# Mutational analysis of a minibinder against 8-oxo-dGTP diphosphatase

The target was 8-oxo-dGTP diphosphatase from Sphingomonadales.

Target sequence: MLVVAVALRAADDRILMQQRNFSAVHGGLWEFPGGKVEDGESPEMAAVRELEEELAVRIEPDALVPVGFASGSTAGGKGPSRPLVILLYACSRWQGEPHPHEAEAIAWHACGAIHGLSMPPLDYPLAEALCSFLARKTI

Starting binder sequence: HHHHDDDDDEEDEEELERFLRQARQVYRQIEEIMESDDPEYALQIYQAVERFIIQMIEQFLNR

Here is the predicted structure of the unmutated complex.
Amino acid sequence: MLVVAVALRAADDRILMQQRNFSAVHGGLWEFPGGKVEDGESPEMAAVRELEEELAVRIEPDALVPVGFASGSTAGGKGPSRPLVILLYACSRWQGEPHPHEAEAIAWHACGAIHGLSMPPLDYPLAEALCSFLARKTI
Amino acid sequence: HHHHDDDDDEEDEEELERFLRQARQVYRQIEEIMESDDPEYALQIYQAVERFIIQMIEQFLNR
């Protein structure tokens, strides 16, 4: 399964996290917004589509910057475990104000604070990759 | 605080090595999918991940 996620980066370098609906699998956990890449869809277009659907945010595909990735398996899902790969992008330019249409809540966090959130297993290495990426961008 | 292009090359090399090891692990998972009953799906994933990794390497080398 191929999944994309996007770290929306505000001007003060805080990152938007969303809390999964309490009735969902992993309900109540915090994650980067995103979703599955559909057949015939590029990862960038999947990221654009998912952020509009989940947060009412419009992103140009060329504003997406690859940050890191994580791999594992689909634990707790229906049917057999399958390989899972999550591609994380960062994005500092978008239109619209983020609004949770499906998630329970959204909140902005400094990158160092993300590790204190309860997250799905693969979101922890993604957060680490993001913080390393942001540290490298400092002049 | 304008340029920091001197003394930290060892940390950069270690980070690149970790990145390449992580990329190799992902390629092995994709190869297992390609050997399964769904080779067309595996190829789509392989191409997407390959392009993503190439973009990351280019970004790393250009900083």

All structures and binding outcomes described here were computed, and none was measured experimentally.

## The first helix and its surroundings

The first round placed lysine in place of the binder's Ala23, a first-helix residue that only grazed target Phe69. The modelled interface improved, and this design became the parent, the running best on which further mutations were made. Lys23 also made only marginal contact with Phe69, while binder Gln29 settled against target Gly72. These small shifts did not clearly explain the gain.

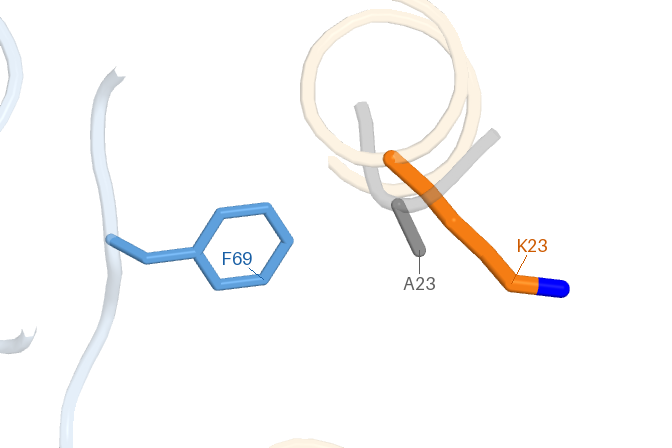
Lysine (orange) in place of binder Ala23 (gray), with target Phe69 in blue. In every panel, a dashed line is a polar contact in that particular model; only those that persist from model to model count as bonds in the text.

The second round combined glutamine in place of Glu11, which had no stable target contact, with valine in place of Ile45, which brushed target Met1 and Leu2 from the second helix. The pair scored above the parent and was carried forward. Gln11 lightly touched target Ala135 and Arg136, and Val45 remained just within reach of Leu2. Neither mutation could be credited separately.

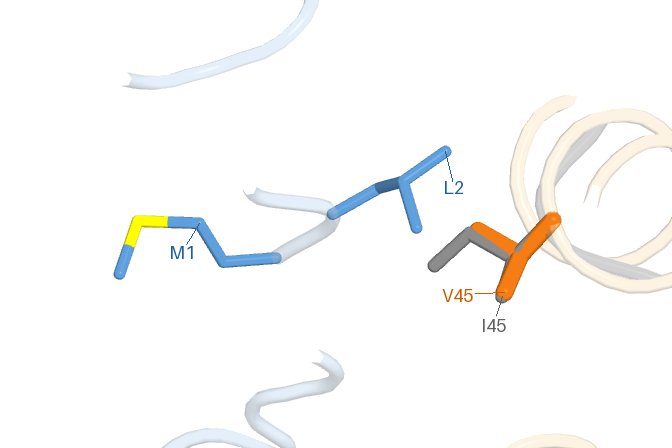
Valine in place of binder Ile45, beside target Met1 and Leu2.

Round three introduced asparagine in place of Gln22, which rested against target Phe69. Computed binding was essentially unchanged, and the parent was retained. Asn22 still lay against the ring, suggesting that the shorter amide could serve the same purpose.

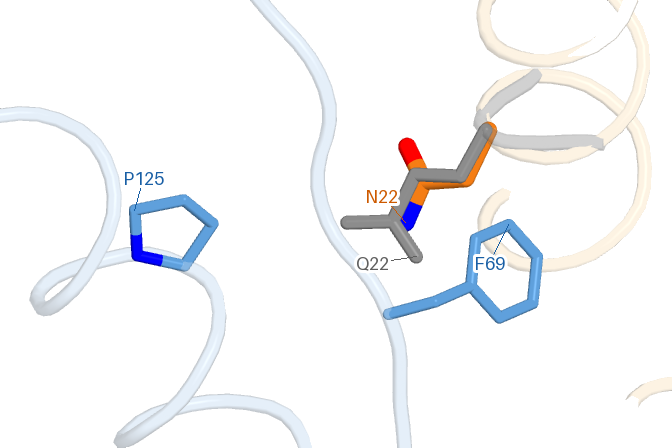
Asparagine in place of binder Gln22, with target Phe69 and Pro125.

In round four, alanine stood in place of Gln29, which had leaned on target Ser71, Gly72 and Pro83. Computed binding went up, and the mutation was kept. Ala29 only skimmed target Ser71, Pro83 and Val85, but binder Lys23 now pressed against target Phe69. Removing a long polar side chain may have let the helix sit more comfortably on the target's strands.

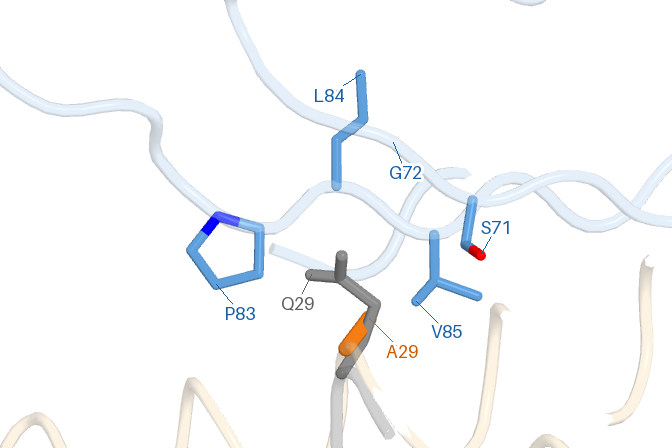
Alanine in place of binder Gln29, near target Ser71, Gly72, Pro83 and Val85.

## The second helix near target Pro66 and Glu44

Round five tested arginine in place of the binder's Gln55, which made glancing contact with target Glu44 and Pro66. The variant scored level with the parent and was not adopted. Arg55 formed a salt bridge with Glu44, hydrogen-bonded to the backbone of target Leu64 and lay along Pro66. Meanwhile, binder Glu15 lost its contact with target Ser132. That loss, or the cost of stripping water from charged groups, may have offset the new interactions.

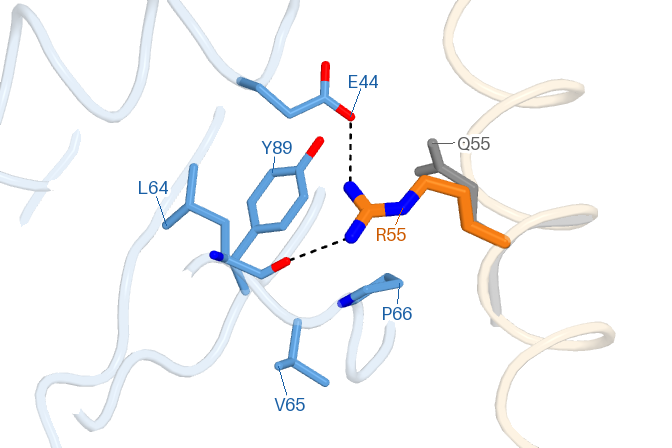
Arginine in place of binder Gln55, with target Glu44, Leu64 and Pro66.

Round six paired valine in place of Gln22, a neighbour of target Phe69, with leucine in place of Phe52, whose ring nestled among target Pro66, Gly68, Phe69, Leu87, Leu88 and Tyr89. The design scored far below the parent and was discarded. No reliable bound arrangement was predicted. Leucine plausibly could not fill the broad hydrophobic site occupied by the ring, although valine, a poorer helix former than glutamine, could also have contributed.

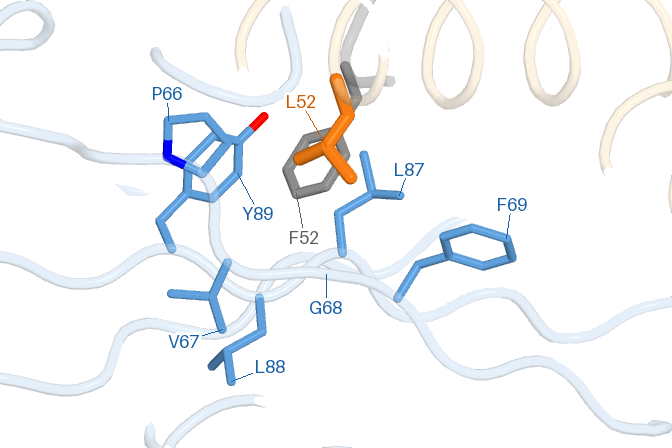
Leucine in place of binder Phe52, amid target Pro66 to Phe69 and Leu87 to Tyr89.

Leucine in place of Gln59, a second-helix residue lying against target Pro66, followed in round seven. The modelled interface held steady, so the parent stood. Leu59 preserved the proline contact, while binder Glu15 parted from target Ser132. Extra hydrophobicity at this position appeared to offer no net benefit.

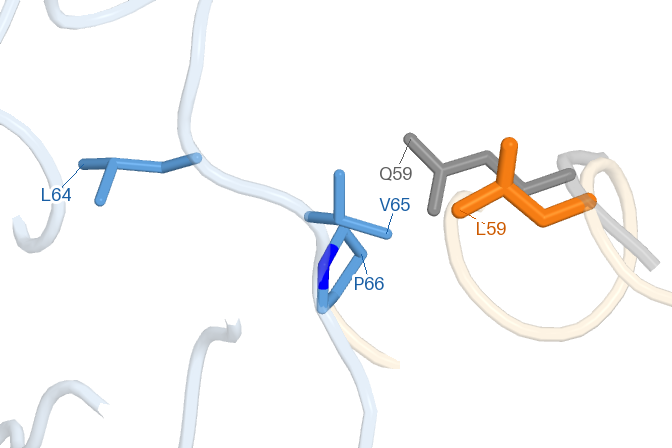
Leucine in place of binder Gln59, alongside target Leu64, Val65 and Pro66.

Round eight put lysine in place of Arg51, which formed a salt bridge with target Glu44. Computed binding stayed about the same, and arginine was retained. Lys51 scarcely reached Glu44, implying either that this bridge contributed little or that a nearby positive charge was sufficient.

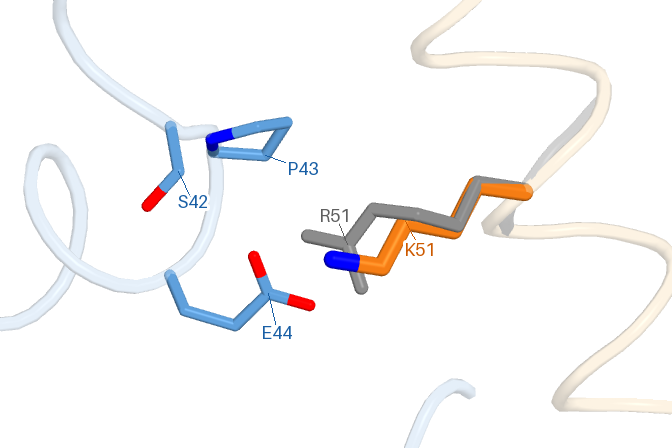
Lysine in place of binder Arg51, facing target Ser42, Pro43 and Glu44.

## The amino-terminal regions of target and binder

Round nine set proline in place of Tyr41, a second-helix residue that lay against target Met1 and hydrogen-bonded to the backbone of target Leu2. The modelled interface deteriorated sharply, and the mutation was rejected. Pro41 had no persistent contact with the target. Proline offers neither tyrosine's reach nor its hydroxyl group, which probably accounted for the loss, and it may also have constrained the helix unfavorably.

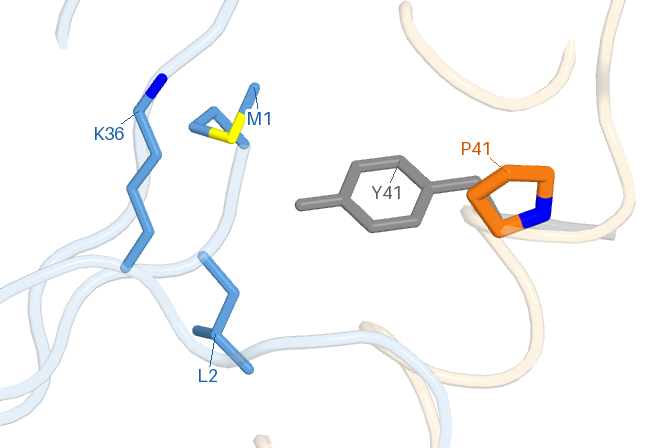
Proline in place of binder Tyr41, with target Met1, Leu2 and Lys36.

Round ten revisited that contact with tryptophan in place of Tyr41, together with asparagine in place of Gln59, the binder residue beside target Pro66. Computed binding went down, and neither mutation was kept. Trp41 still covered target Met1 but lacked the hydrogen bond to Leu2. Asn59 only grazed target Val65 and Pro66, while binder Gln55 moved against Pro66. The missing backbone bond was a plausible cause, though it could not be separated from the looser contact at position 59.

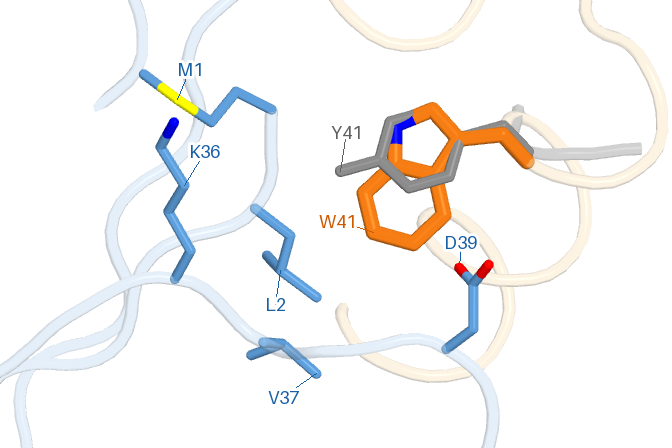
Tryptophan in place of binder Tyr41, near target Met1, Leu2, Lys36, Val37 and Asp39.

Round eleven examined arginine in place of Asp9, which sat early in the first helix without a regular partner on the target. The variant scored on a par with the parent and was set aside. Arg9 found no partner either, so the charge reversal was presumably too remote to matter.

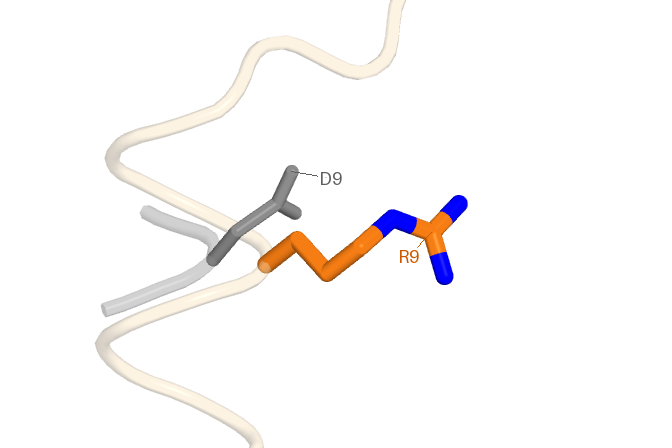
Arginine in place of binder Asp9, with no target residue close enough to be drawn.

## The target's strand face and the rims at Pro83 and Pro43

Round twelve used alanine in place of both Lys23 and Val26. The lysine had contacted target Phe69, while the valine sat against target Phe69, Ser71 and Val85 and made a backbone hydrogen bond to Ser71. The double mutant scored below the parent and was dropped.

Both alanines still met Phe69, and Ala26 kept the Val85 contact and the hydrogen bond but no longer packed against Ser71. Among other shifts, binder Gln22 gained a bond to the Phe69 backbone, while binder Glu15 and Gln59 lost target Ser132 and Pro66, respectively. Undoing the first round's mutation may have been enough to cause the decline, leaving the role of Val26 uncertain.

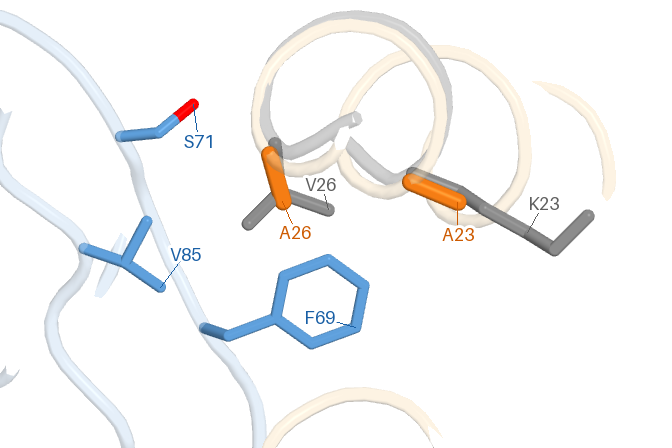
Alanine in place of binder Val26 and Lys23, with target Phe69, Ser71 and Val85.

Round thirteen combined glutamine in place of Ala29 with methionine in place of Ala48. Both alanines had made only faint contacts, the former with target Ser71, Pro83 and Val85, and the latter with target Leu2, Pro43 and Leu87. The modelled interface deteriorated, and the parent remained.

Gln29 rested on target Gly72 and Pro83, and Met48 on target Leu2, Val37 and Pro43. However, binder Glu15 and Arg18 both lost target Ser132, and binder Lys23 lost its packing against target Phe69. Added bulk may have displaced the first helix, consistent with round four, although methionine's share was unresolved.

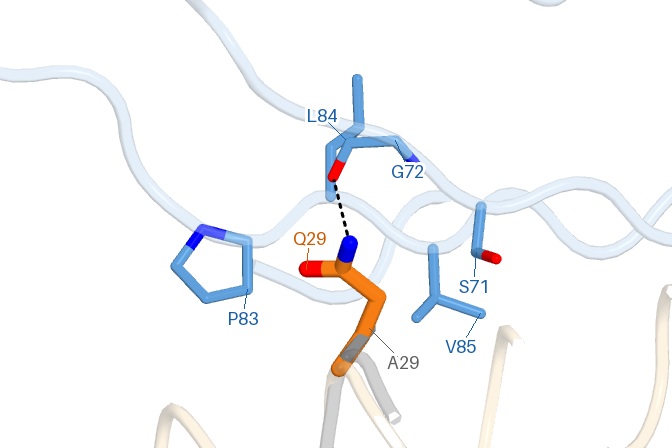
Glutamine in place of binder Ala29, beside target Ser71, Gly72, Pro83 and Val85.

Round fourteen brought methionine in place of Ile33, a first-helix residue touching target Pro83, and arginine in place of Gln55, which skirted target Glu44 and Pro66. Computed binding went up, and both mutations entered the parent. Met33 spanned target Met1, Pro83 and Val85, while Arg55 repeated its interactions with target Glu44, Leu64 and Pro66.

Because Arg55 alone had made no appreciable difference to the same parent, the gain pointed to Met33, by itself or in cooperation with the arginine. Its flexible, unbranched side chain probably reached nonpolar surface that isoleucine could not.

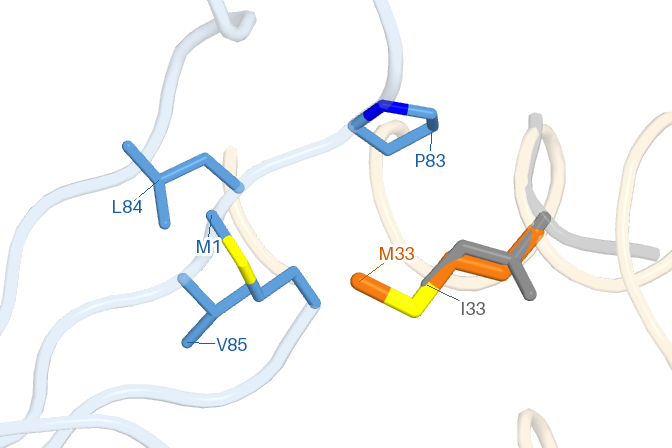
Methionine in place of binder Ile33, with target Met1, Pro83, Leu84 and Val85.

In round fifteen, glutamine was tried in place of Ala48, which now sat against target Pro43. The design scored about even with the parent and was not taken further. Gln48 contacted target Leu2 and Pro43 and hydrogen-bonded to the backbone of target Glu41. These additions may merely have repaid the cost of immobilizing and dehydrating a polar side chain.

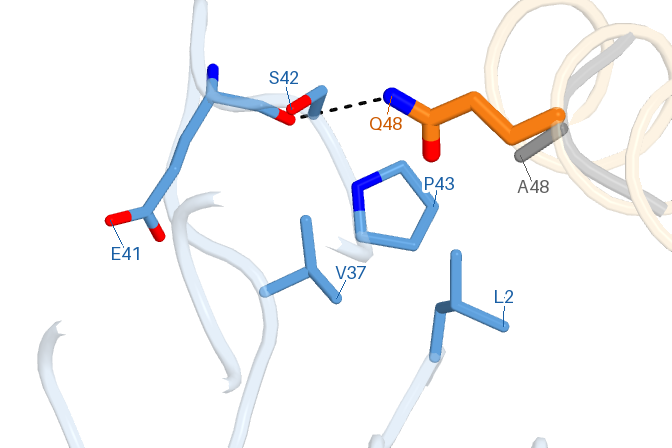
Glutamine in place of binder Ala48, near target Leu2, Glu41 and Pro43.

## The surface around target Met1

Round sixteen placed glutamate in place of Tyr41, the binder's partner for target Met1 and the Leu2 backbone, and arginine in place of Gln44, which had no lasting target contact. Computed binding hardly moved, and the parent was kept. Binder Glu41 hydrogen-bonded to the Met1 backbone and formed a salt bridge with target Arg82, while Arg44 paired with target Asp39. Together, these polar interactions apparently compensated for the tyrosine. Unlike proline and tryptophan, glutamate maintained a bond to the target's amino-terminal backbone.

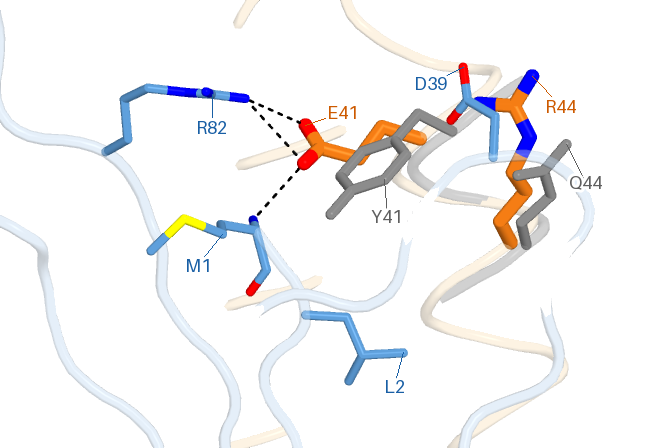
Glutamate in place of binder Tyr41 and arginine in place of binder Gln44, with target Met1, Leu2, Asp39 and Arg82.

Round seventeen introduced tyrosine in place of Met33, which lay across target Met1, Pro83 and Val85. Computed binding went down steeply, and methionine was retained. Tyr33 hydrogen-bonded to the backbones of Met1 and Pro83 and still rested on Pro83, but the packing against Met1 and Val85 disappeared, as did the contact between binder Glu32 and target Pro83. The rigid ring seemed to fit this patch poorly despite its new bonds.

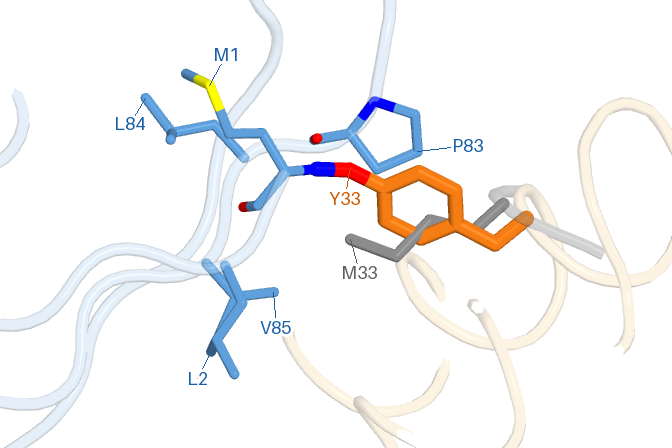
Tyrosine in place of binder Met33, beside target Met1, Leu2, Pro83 and Val85.

## The interface as a whole

The best design emerged from round fourteen and scored far above the starting binder. It carried glutamine in place of Glu11, lysine in place of Ala23, alanine in place of Gln29, methionine in place of Ile33, valine in place of Ile45 and arginine in place of Gln55.

Final binder sequence: HHHHDDDDDEQDEEELERFLRQKRQVYRAIEEMMESDDPEYALQVYQAVERFIIRMIEQFLNR

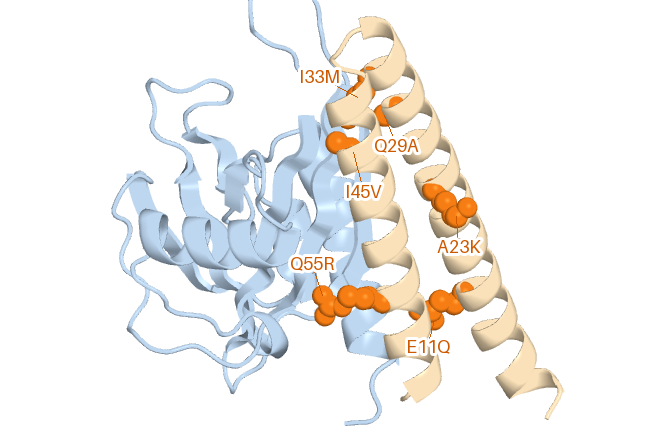
The final complex, with the target in pale blue, the binder in pale orange and the side chains that differ from the start as orange spheres.

The predictions favored a binder that covered the target's strands around Phe69 with largely nonpolar side chains. Binder Phe19, Gln22, Lys23 and Val26 approached from the first helix, and Phe52, Ile53 and Met56 from the second. An aromatic residue at position 52 appeared worth preserving, although it was never changed alone. Near target Pro83, the preferred binder residues were a small one at 29 and a flexible hydrophobic one at 33. Position 41 fared best when bonded to the target's amino-terminal backbone, through tyrosine or through glutamate accompanied by Arg44.

Around this core, salt bridges joined binder Asp12 and Glu15 to target Arg136, binder Arg18 to target Glu128, and binder Arg51 and Arg55 to target Glu44. Additional polar contacts at binder positions 48 or 55 did not by themselves raise computed binding. The predictions argued most strongly against proline at 41, tyrosine at 33 and leucine at 52 combined with valine at 22. They also disfavored shrinking 23 and 26 together, enlarging 29 and 48 together, and pairing tryptophan at 41 with asparagine at 59.